# Antibody Fv variants against a JAB domain-containing protein

The target was a JAB domain-containing protein from the TACK group of archaea. Its site lay across several strands, where basic side chains mixed with aromatic and aliphatic ones, and extended to nearby loops and a helical stretch near the C terminus.

Target sequence: MKIYFCENVLYSLLSYARDMHPREIFLLLRGKRFRDGFLIYEFLFPPLTTLGKGFVSFNPSMIPIDLTIIGSLHSHPSGILEPSVEDYSGMYGVIMVIIAYPYNGVDCIAVFDKDGRHVHFEVVESSKC

Starting Fv: VH: QVQLQESGPGLVKPSETLSLTCTVSGFSVNGYAWHWVRQAPGKGLEWLGVIEFLEEKDYNTPFTSRLTISVDTSKNQFSLKLSSVTAADTAVYYCAREEDLYLDHWGQGTLVTVSS VL: EIVLTQSPDFQSVTPKEKVTITCRASQSVGDVLHWYQQKPDQSPKLLIKHASILASGIPSRFSGSGSGTDFTLTINSLEAEDAATYYCQQDGSDPSTFGQGTKLEIK

Predicted structure:
């Protein structure tokens, strides 16, 4: 499985994570499926619920039926590009994308499949999106 | 609105190269995969091949030595060349756009007859 | 190569009746199986994508089901305009393939 990021989407995500640092972000990813993978062309803010403990969490049942949502992205202020145990239990879609401090380029990004394996990704010029 | 239109010679001699162009209007060829499909008279649909949005190609096995699919982004077109044609290559040729692995838009089709 | 076998090859049907067409794949294609309608002298038109999802603008009398190797297209109340040839297509494995087609005619 190959993953491609539209360049403008990728750098918007890095910029947003940097602006929110040290606060973690969580986003949903829209992708176009093609023969050997996905082209990620958009992100969106998920519907969140406030739990009685004063924090918000993602609730998958609140997402409308939208087959273009193929994965999630969250940030690691720690700078660690590996998923936690908790990250696997909250996975949405076919990929999980982690971006990590300092959020300054592709070296700060990792993509994982449902089995926790690293997935290769490439950046695609916005003109090809 | 997306529109696809096949064009090219309707008659091709045996052993020559069949050459068709699909002109895309209403949007860019970029960001999509593009297919060629043919249908011999009175027969079913036969998948020929695809060019992916990064120009990676996949051809149906019988055509790997004879088929070339290419894209011209400056003209917003993609094309098919099938070399060494025989009467068995007589068919209606369709171009089609792939969205999310299905063919959501098809051209009108163009009949190509291979005859002496 | 994955072979798609449709059944039946041909069916003559009375209006308002339920029609079922099957497509069997020689190996699993997951949900990457699509259905197309082709009327005489026309291009194919997408009906069902990813086994069960109705394409935009397609009447709700059409539905699809299945996964893996066994797939079904259903027309719940046939209309005269549904006389056409129906094809399944897989793209779960290279190369992509079509079924041989199922021709529906109106009695």
């Amino acid at each position: 499985m190959k993953i491609y990021f539209c360049e403008n989407v990728l750098y918007s995500l890095l910029s947003y994570a940097r602006d929110m640092h040290p606060r973690e972000i969580f986003l949903l990813l829209r992708g176009k499926r093609f023969r050997d993978g996905f082209l990620i062309y958009e992100f969106l803010f998920p519907p969140l619920t406030t739990l009685g403990k004063g924090f918000v969490s993602f609730n998958p049942s609140m997402i409308p039926i939208d087959l273009t949502i193929i994965g999630s992205l969250h940030s690691h202020p720690s700078g660690i590009l590996e998923p936690s145990v908790e990250d696997y239990s909250g996975m949405y879609g076919v990929i999980m994308v982690i971006i990590a401090y300092p959020y300054n380029g592709v070296d700060c990004i990792a993509v994982f499949d449902k089995d926790g394996r690293h997935v290769h990704f490439e950046v695609v010029e916005s003109s090809k999106c | 609105q997306v529109q696809l239109q096949e064009s090219g010679p309707g008659l091709v001699k045996p052993s020559e190269t069949l050459s068709l162009t699909c002109t895309v209007s209403g949007f860019s060829v970029n960001g999509y995969a593009w297919h060629w499909v043919r249908q011999a008279p009175g027969k079913g649909l036969e998948w020929l091949g695809v060019i992916e949005f990064l120009e990676e190609k996949d051809y149906n096995t019988p055509f790997t030595s004879r088929l070339t699919i290419s894209v011209d982004t400056s003209k917003n077109q993609f094309s098919l060349k099938l070399s060494s044609v025989t009467a068995a290559d007589t068919a209606v040729y369709y171009c089609a756009r792939e969205e999310d692995l299905y063919l959501d838009h098809w051209g009108q089709g163009t009949l190509v007859t291979v005859s002496s | 190569e994955i072979v798609l076998t449709q059944s039946p090859d041909f069916q003559s049907v009375t209006p308002k009746e339920k029609v079922t067409i099957t497509c069997r794949a020689s190996q699993s294609v997951g949900d990457v199986l699509h259905w197309y309608q082709q009327k005489p002298d026309q291009s194919p038109k997408l009906l069902i994508k990813h086994a069960s999802i109705l394409a935009s603008g397609i009447p709700s009398r059409f539905s699809g089901s299945g996964s893996g190797t066994d797939f079904t297209l259903t027309i719940n109340s046939l209309e005269a305009e549904d006389a056409a040839t129906y094809y399944c297509q897989q793209d779960g494995s290279d190369p992509s393939t079509f079924g041989q087609g199922t021709k529906l005619e109106i009695k």

Heavy and light chain residues carry the prefixes H: and L:, and target residues have none. Numbering is sequential along each chain and follows no antibody scheme. Every statement about binding came from a prediction of the interface, so structures and outcomes alike were computed, not measured.

In the starting model, H:E52, H:D58, L:D91 and L:D94 formed salt bridges with R35, while L:D31 paired with R33. H:F53 lay against Y4, F34 and L39, and H:L101 ran along R33, F34 and R35. Each mutant was built on and compared with the reference, the best design so far, which was initially this Fv.

## 1. Positions H:30 and H:54

With N to V at position H:30 and L to Q at position H:54, binding was predicted to be poorer. In the reference, H:N30 of CDR-H1 hydrogen-bonded to the S127 backbone and leaned on K128, while H:L54 of CDR-H2 rested on Y4. The mutant could not be placed reliably, so its contacts were unknown. Valine has no side-chain hydrogen-bonding group and glutamine is a more polar neighbour for a ring, so either may have contributed. Neither was kept.

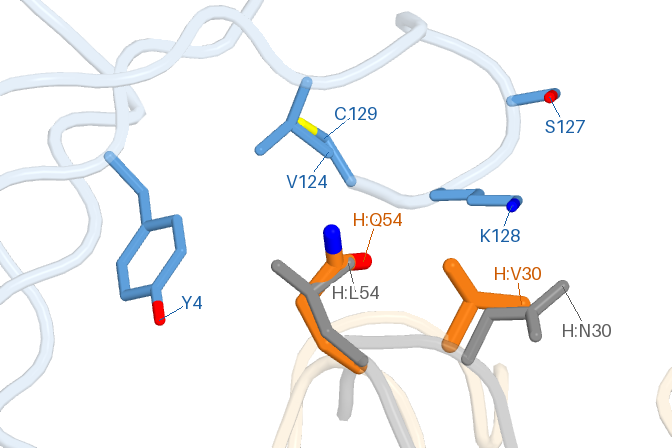
N to V at H:30 and L to Q at H:54, with old side chains gray, new ones orange, and target residues Y4, V124, S127, K128 and C129 blue. Each close-up shows one of several predicted models, with close polar atoms joined by dashes; the text counts only contacts that most of the models share.

## 2. Positions H:30 and H:98

N to S at position H:30, with E to D at position H:98, weakened predicted binding. Both shortened a side chain, one beside S127 and K128, the other in CDR-H3, where H:E98 had only grazed R33, F34 and R35. No dependable complex emerged, and the old contacts did not explain the cost of such conservative mutations. The reference stood.

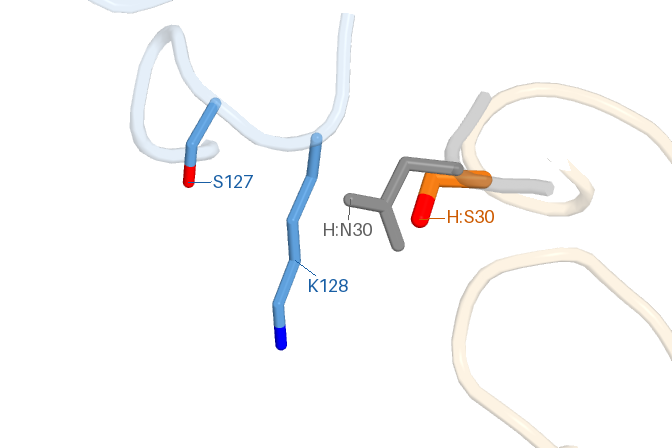
N to S at H:30, beside target residues S127 and K128.

## 3. Positions H:58, H:98 and L:31

The mutant carrying D to W at position H:58, E to I at position H:98 and D to E at position L:31 had a looser predicted grip and was set aside. Its binding mode was uncertain. Tryptophan removed an acidic partner of R35, isoleucine took another charge from near the same basic stretch, and glutamate lengthened the CDR-L1 partner of R33. Losing the H:58 salt bridge was a plausible cause, though it was not tested alone.

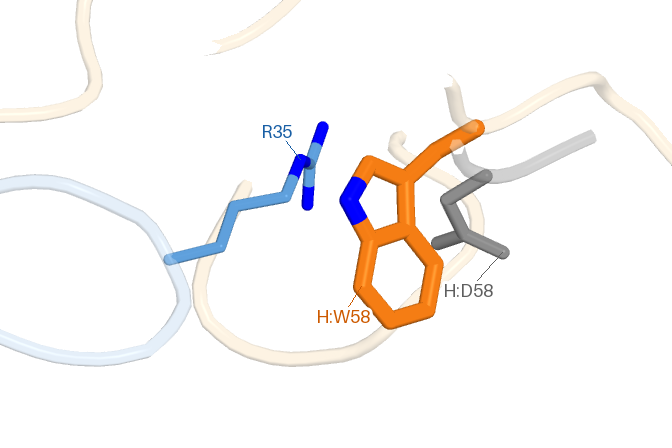
D to W at H:58, beside target residue R35.

## 4. Positions H:31 and H:54

For G to D at position H:31 with L to N at position H:54, the model expected binding to fall sharply. H:G31 had hydrogen-bonded to K32 through its backbone, an approach that may leave little room for a side chain. Asparagine also offered Y4 less nonpolar surface than leucine had. Both explanations remained inferences, since the mutant found no convincing orientation, and it was dropped.

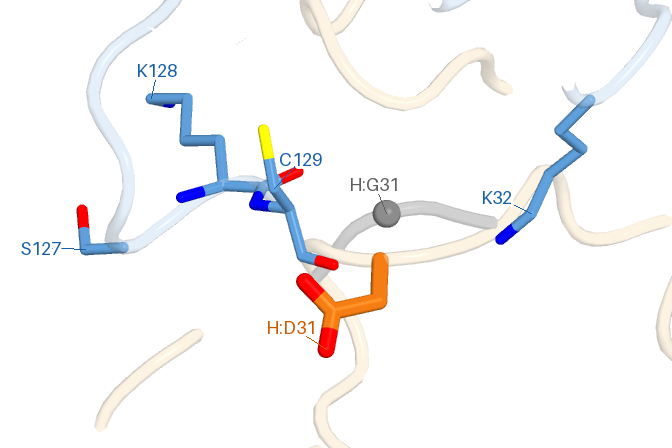
G to D at H:31, with the mutant laid onto the reference pose near target residues K32, S127, K128 and C129.

## 5. Positions H:54 and L:96

As far as predicted binding went, L to W at position H:54 with S to H at position L:96 was strongly detrimental. The leucine had touched Y4, whereas L:S96 in CDR-L3 had only brushed R35. The indole may have been too large for the space beside Y4, but there was no trustworthy structure in which to check this. The starting Fv remained the reference.

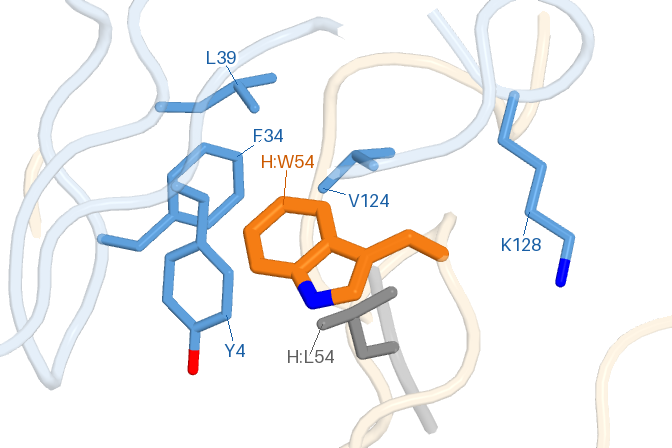
L to W at H:54, among target residues Y4, F34, L39, V124 and K128.

## 6. Positions H:100 and L:94

The computed verdict on D to W at both position H:100 and position L:94 was greatly reduced binding. H:D100 in CDR-H3 had been at the edge of contact with K32 and R33, and L:D94 in CDR-L3 had paired with R35. The model could not settle on a complex. Bulky rings may have fitted poorly against this polar stretch, and neither was carried forward.

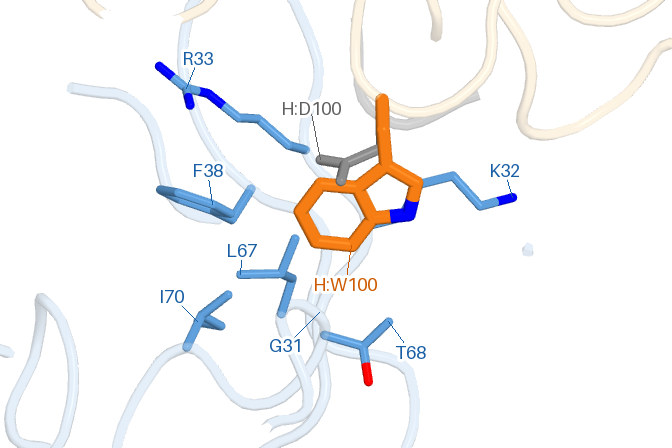
D to W at H:100, with target residues including G31, K32, R33, L67 and T68.

## 7. Positions H:32, H:50 and H:53

With Y to L at position H:32, V to L at position H:50 and F to S at position H:53, binding was predicted to be far poorer. H:Y32 had lain against K32 and H:V50 against R35, while H:F53 had covered Y4, F34 and L39. Serine could hardly replace a ring on that hydrophobic patch, making it the likeliest cause, although the mutations were not separated and the new geometry was unresolved. All were discarded.

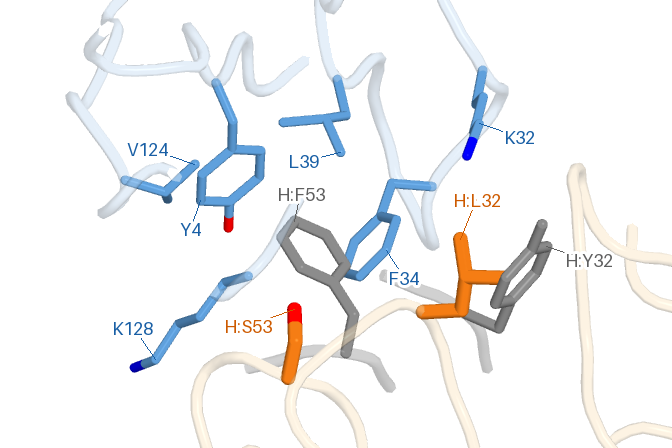
F to S at H:53 and Y to L at H:32, with target residues including Y4, K32, F34 and L39.

## 8. Positions H:100, L:32 and L:91

Together, D to Y at position H:100, V to W at position L:32 and D to A at position L:91 greatly weakened predicted binding. The first two put large aromatics where smaller residues had just reached R33, and the third removed a carboxylate paired with R35. Crowding around R33 was one possible reading, but the mutant had no reliable placement. The reference was unchanged.

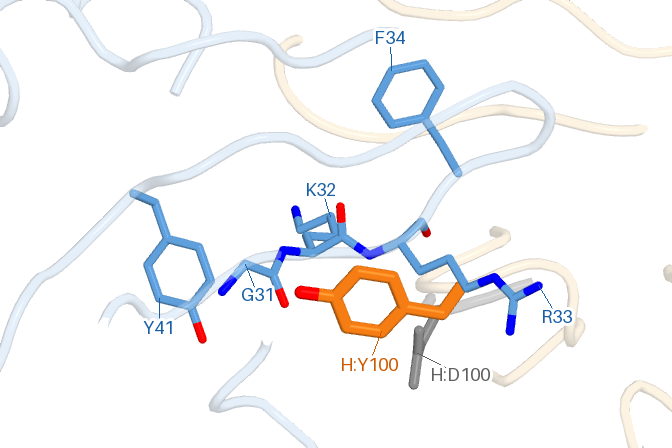
D to Y at H:100, with the mutant laid onto the reference pose near target residues G31, K32, R33, F34 and Y41.

## 9. Positions H:100 and L:94

The mutant carrying D to Q at position H:100 and D to S at position L:94 had a tighter predicted grip. Where the aspartate had made only glancing contact, H:Q100 hydrogen-bonded to the backbone of target residues G31 and R33 and nestled against K32, R33 and T68. Glutamine is longer and can donate as well as accept hydrogen bonds, which probably suited the exposed strand backbone.

L:S94 gave up the salt bridge and only skimmed R35. Elsewhere, H:L101 lost its contact with R35 and L:K49 gained one with L67. This mutant became the reference.

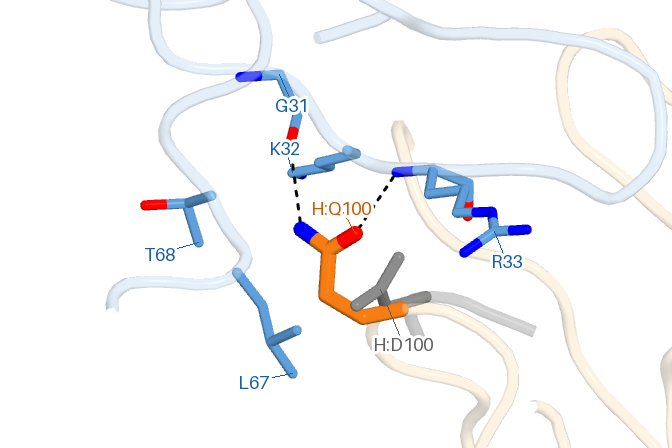
D to Q at H:100, with target residues G31, K32, R33, L67 and T68.

## 10. Positions H:32, H:102 and L:96

For Y to R at position H:32, Y to E at position H:102 and S to H at position L:96, the model expected binding roughly to hold. H:R32 lay against K32 as the tyrosine had, H:E102 in CDR-H3 lost a faint contact with L67, and L:H96 turned a marginal contact with R35 into a hydrogen bond. H:E98 gained a salt bridge with K32, but H:E56 lost its bridge to K2, and H:Q100 no longer packed against K32 or R33. Gains and losses apparently cancelled, and the reference was retained.

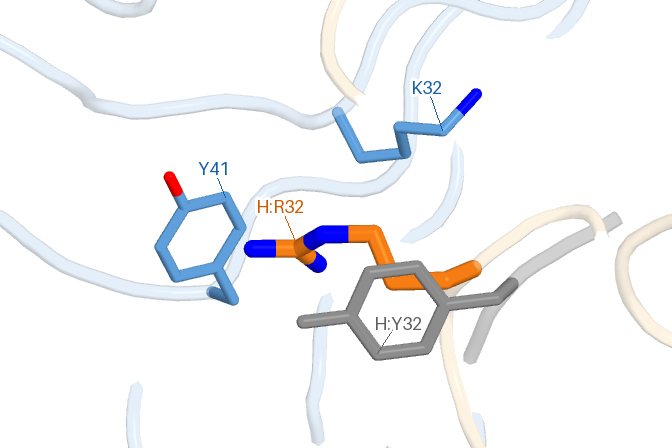
Y to R at H:32, beside target residues K32 and Y41.

## 11. Positions H:30 and H:57

As far as predicted binding went, N to S at position H:30 with K to T at position H:57 was beneficial. H:S30 stayed against K128 but lacked the hydrogen bond to S127, and neither residue at H:57 in CDR-H2 touched the target consistently. Neighbouring H:E56 lost both its salt bridge with K2 and an unfavourable approach to D36.

The contacts did not clearly explain the gain, though removing a lysine near a basic site may have helped. The same serine had appeared in mutant 2, so the accompanying mutation or the background presumably mattered. Both mutations entered the reference.

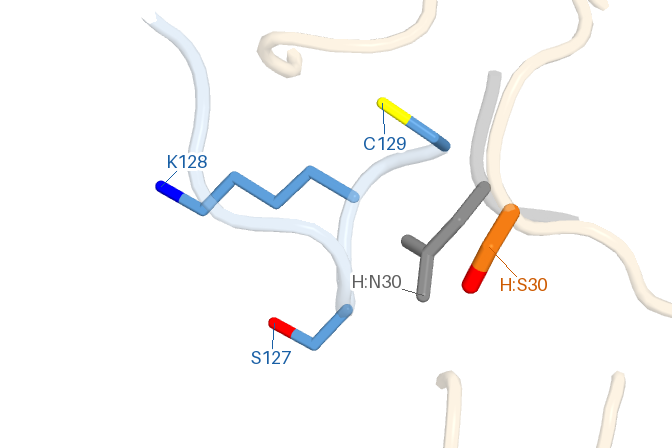
N to S at H:30, beside target residues S127, K128 and C129.

## 12. Positions H:58 and H:100

The computed verdict on D to E at position H:58 with Q to D at position H:100 was reduced binding. H:E58 preserved the salt bridge with R35. H:D100 still touched R33, but lost the backbone hydrogen bonds and the contacts that glutamine made with K32 and L67 in this reference. A new salt bridge between H:E55 and K128 evidently did not compensate. This supported a role for the glutamine, and the mutant was not kept.

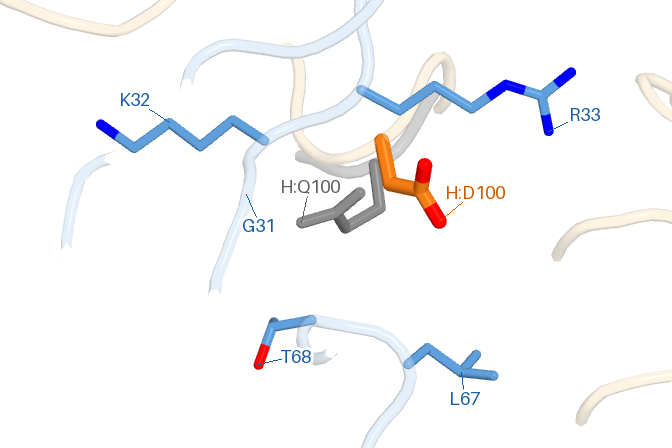
Q to D at H:100, with target residues G31, K32, R33, L67 and T68.

## 13. Positions H:31, H:33 and H:53

With G to L at position H:31, A to V at position H:33 and F to Y at position H:53, binding was predicted to be far poorer. In the reference, the H:G31 backbone hydrogen-bonded to both K32 and the K128 backbone, H:A33 touched F34, and H:F53 sat among Y4, F34, L39 and V124. Each mutation added bulk to this closely fitted region and may have overfilled it. No credible complex was obtained, and the reference stood.

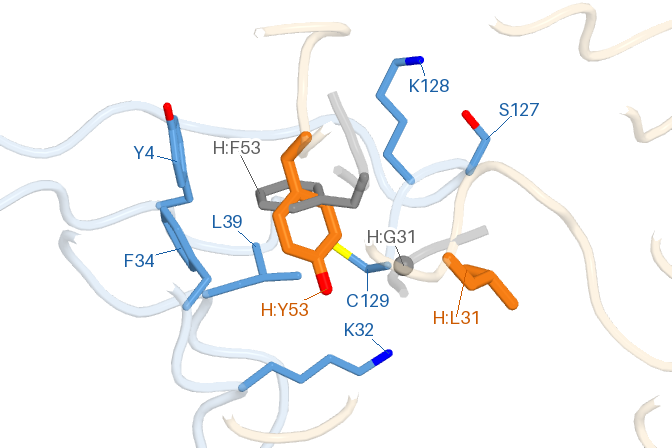
F to Y at H:53 and G to L at H:31, with target residues including Y4, K32, F34, L39 and K128.

## 14. Positions H:52, H:58 and L:91

E to Y at position H:52, D to E at position H:58 and D to G at position L:91 together strengthened predicted binding. H:E52 in CDR-H2 had by now lost its bridge to R35 and scarcely reached F34, whereas tyrosine packed against that ring. H:E58 maintained the salt bridge with R35, while L:G91 gave up its own and made no lasting contact. The aromatic contact probably outweighed the lost charge pair, though no mutant isolated it. All three were kept.

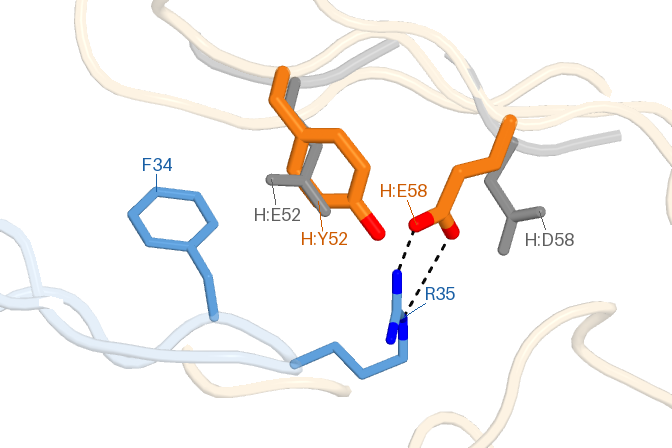
D to E at H:58 and E to Y at H:52, beside target residues F34 and R35.

## The resulting design and what the predictions favoured

Mutant 14 was the best overall, with a confidently modelled interface and far better predicted binding than the start. It combined H:S30, H:Y52, H:T57, H:E58, H:Q100, L:G91 and L:S94.

Final Fv: VH: QVQLQESGPGLVKPSETLSLTCTVSGFSVSGYAWHWVRQAPGKGLEWLGVIYFLEETEYNTPFTSRLTISVDTSKNQFSLKLSSVTAADTAVYYCAREEQLYLDHWGQGTLVTVSS VL: EIVLTQSPDFQSVTPKEKVTITCRASQSVGDVLHWYQQKPDQSPKLLIKHASILASGIPSRFSGSGSGTDFTLTINSLEAEDAATYYCQQGGSSPSTFGQGTKLEIK

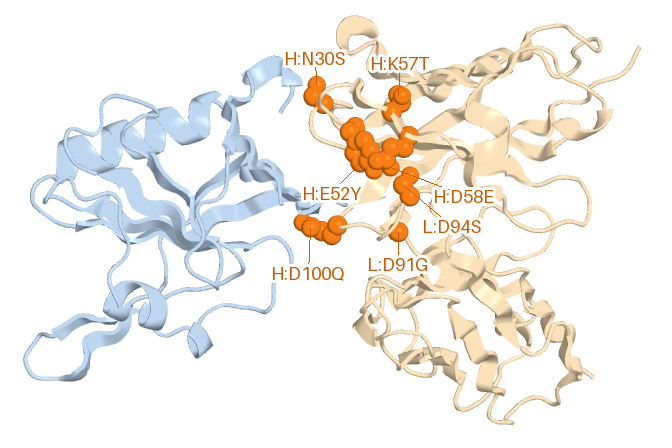
The whole final complex, with the target pale blue, the binder pale orange and side chains that differ from the start as orange spheres.

The predictions favoured an interface carried mainly by the heavy chain. Aromatics at H:52 and H:53, with leucine at H:54, covered the patch formed by Y4, F34, L39 and V124. Small residues in CDR-H1 allowed a close approach: H:A33 touched F34, H:G31 bonded through its backbone, and H:S30 hydrogen-bonded to the S127 backbone in the final model. Glutamine at H:100 engaged the strand backbone, with H:L101 packed alongside and L:I53 against L67. An acid at H:58 paired with R35, while the other acids around that arginine were replaceable in the combinations tried.

The things to avoid, all inferred from combined mutations, were added bulk at H:31 and H:33, hydroxyl-bearing replacements for H:F53, polar or oversized residues at H:54, and large aromatics at H:58, H:100, L:32 or L:94. Basic as the site was, the predictions favoured well-fitted hydrophobic contacts, backbone hydrogen bonds and a well-placed acid over a dense ring of negative charge.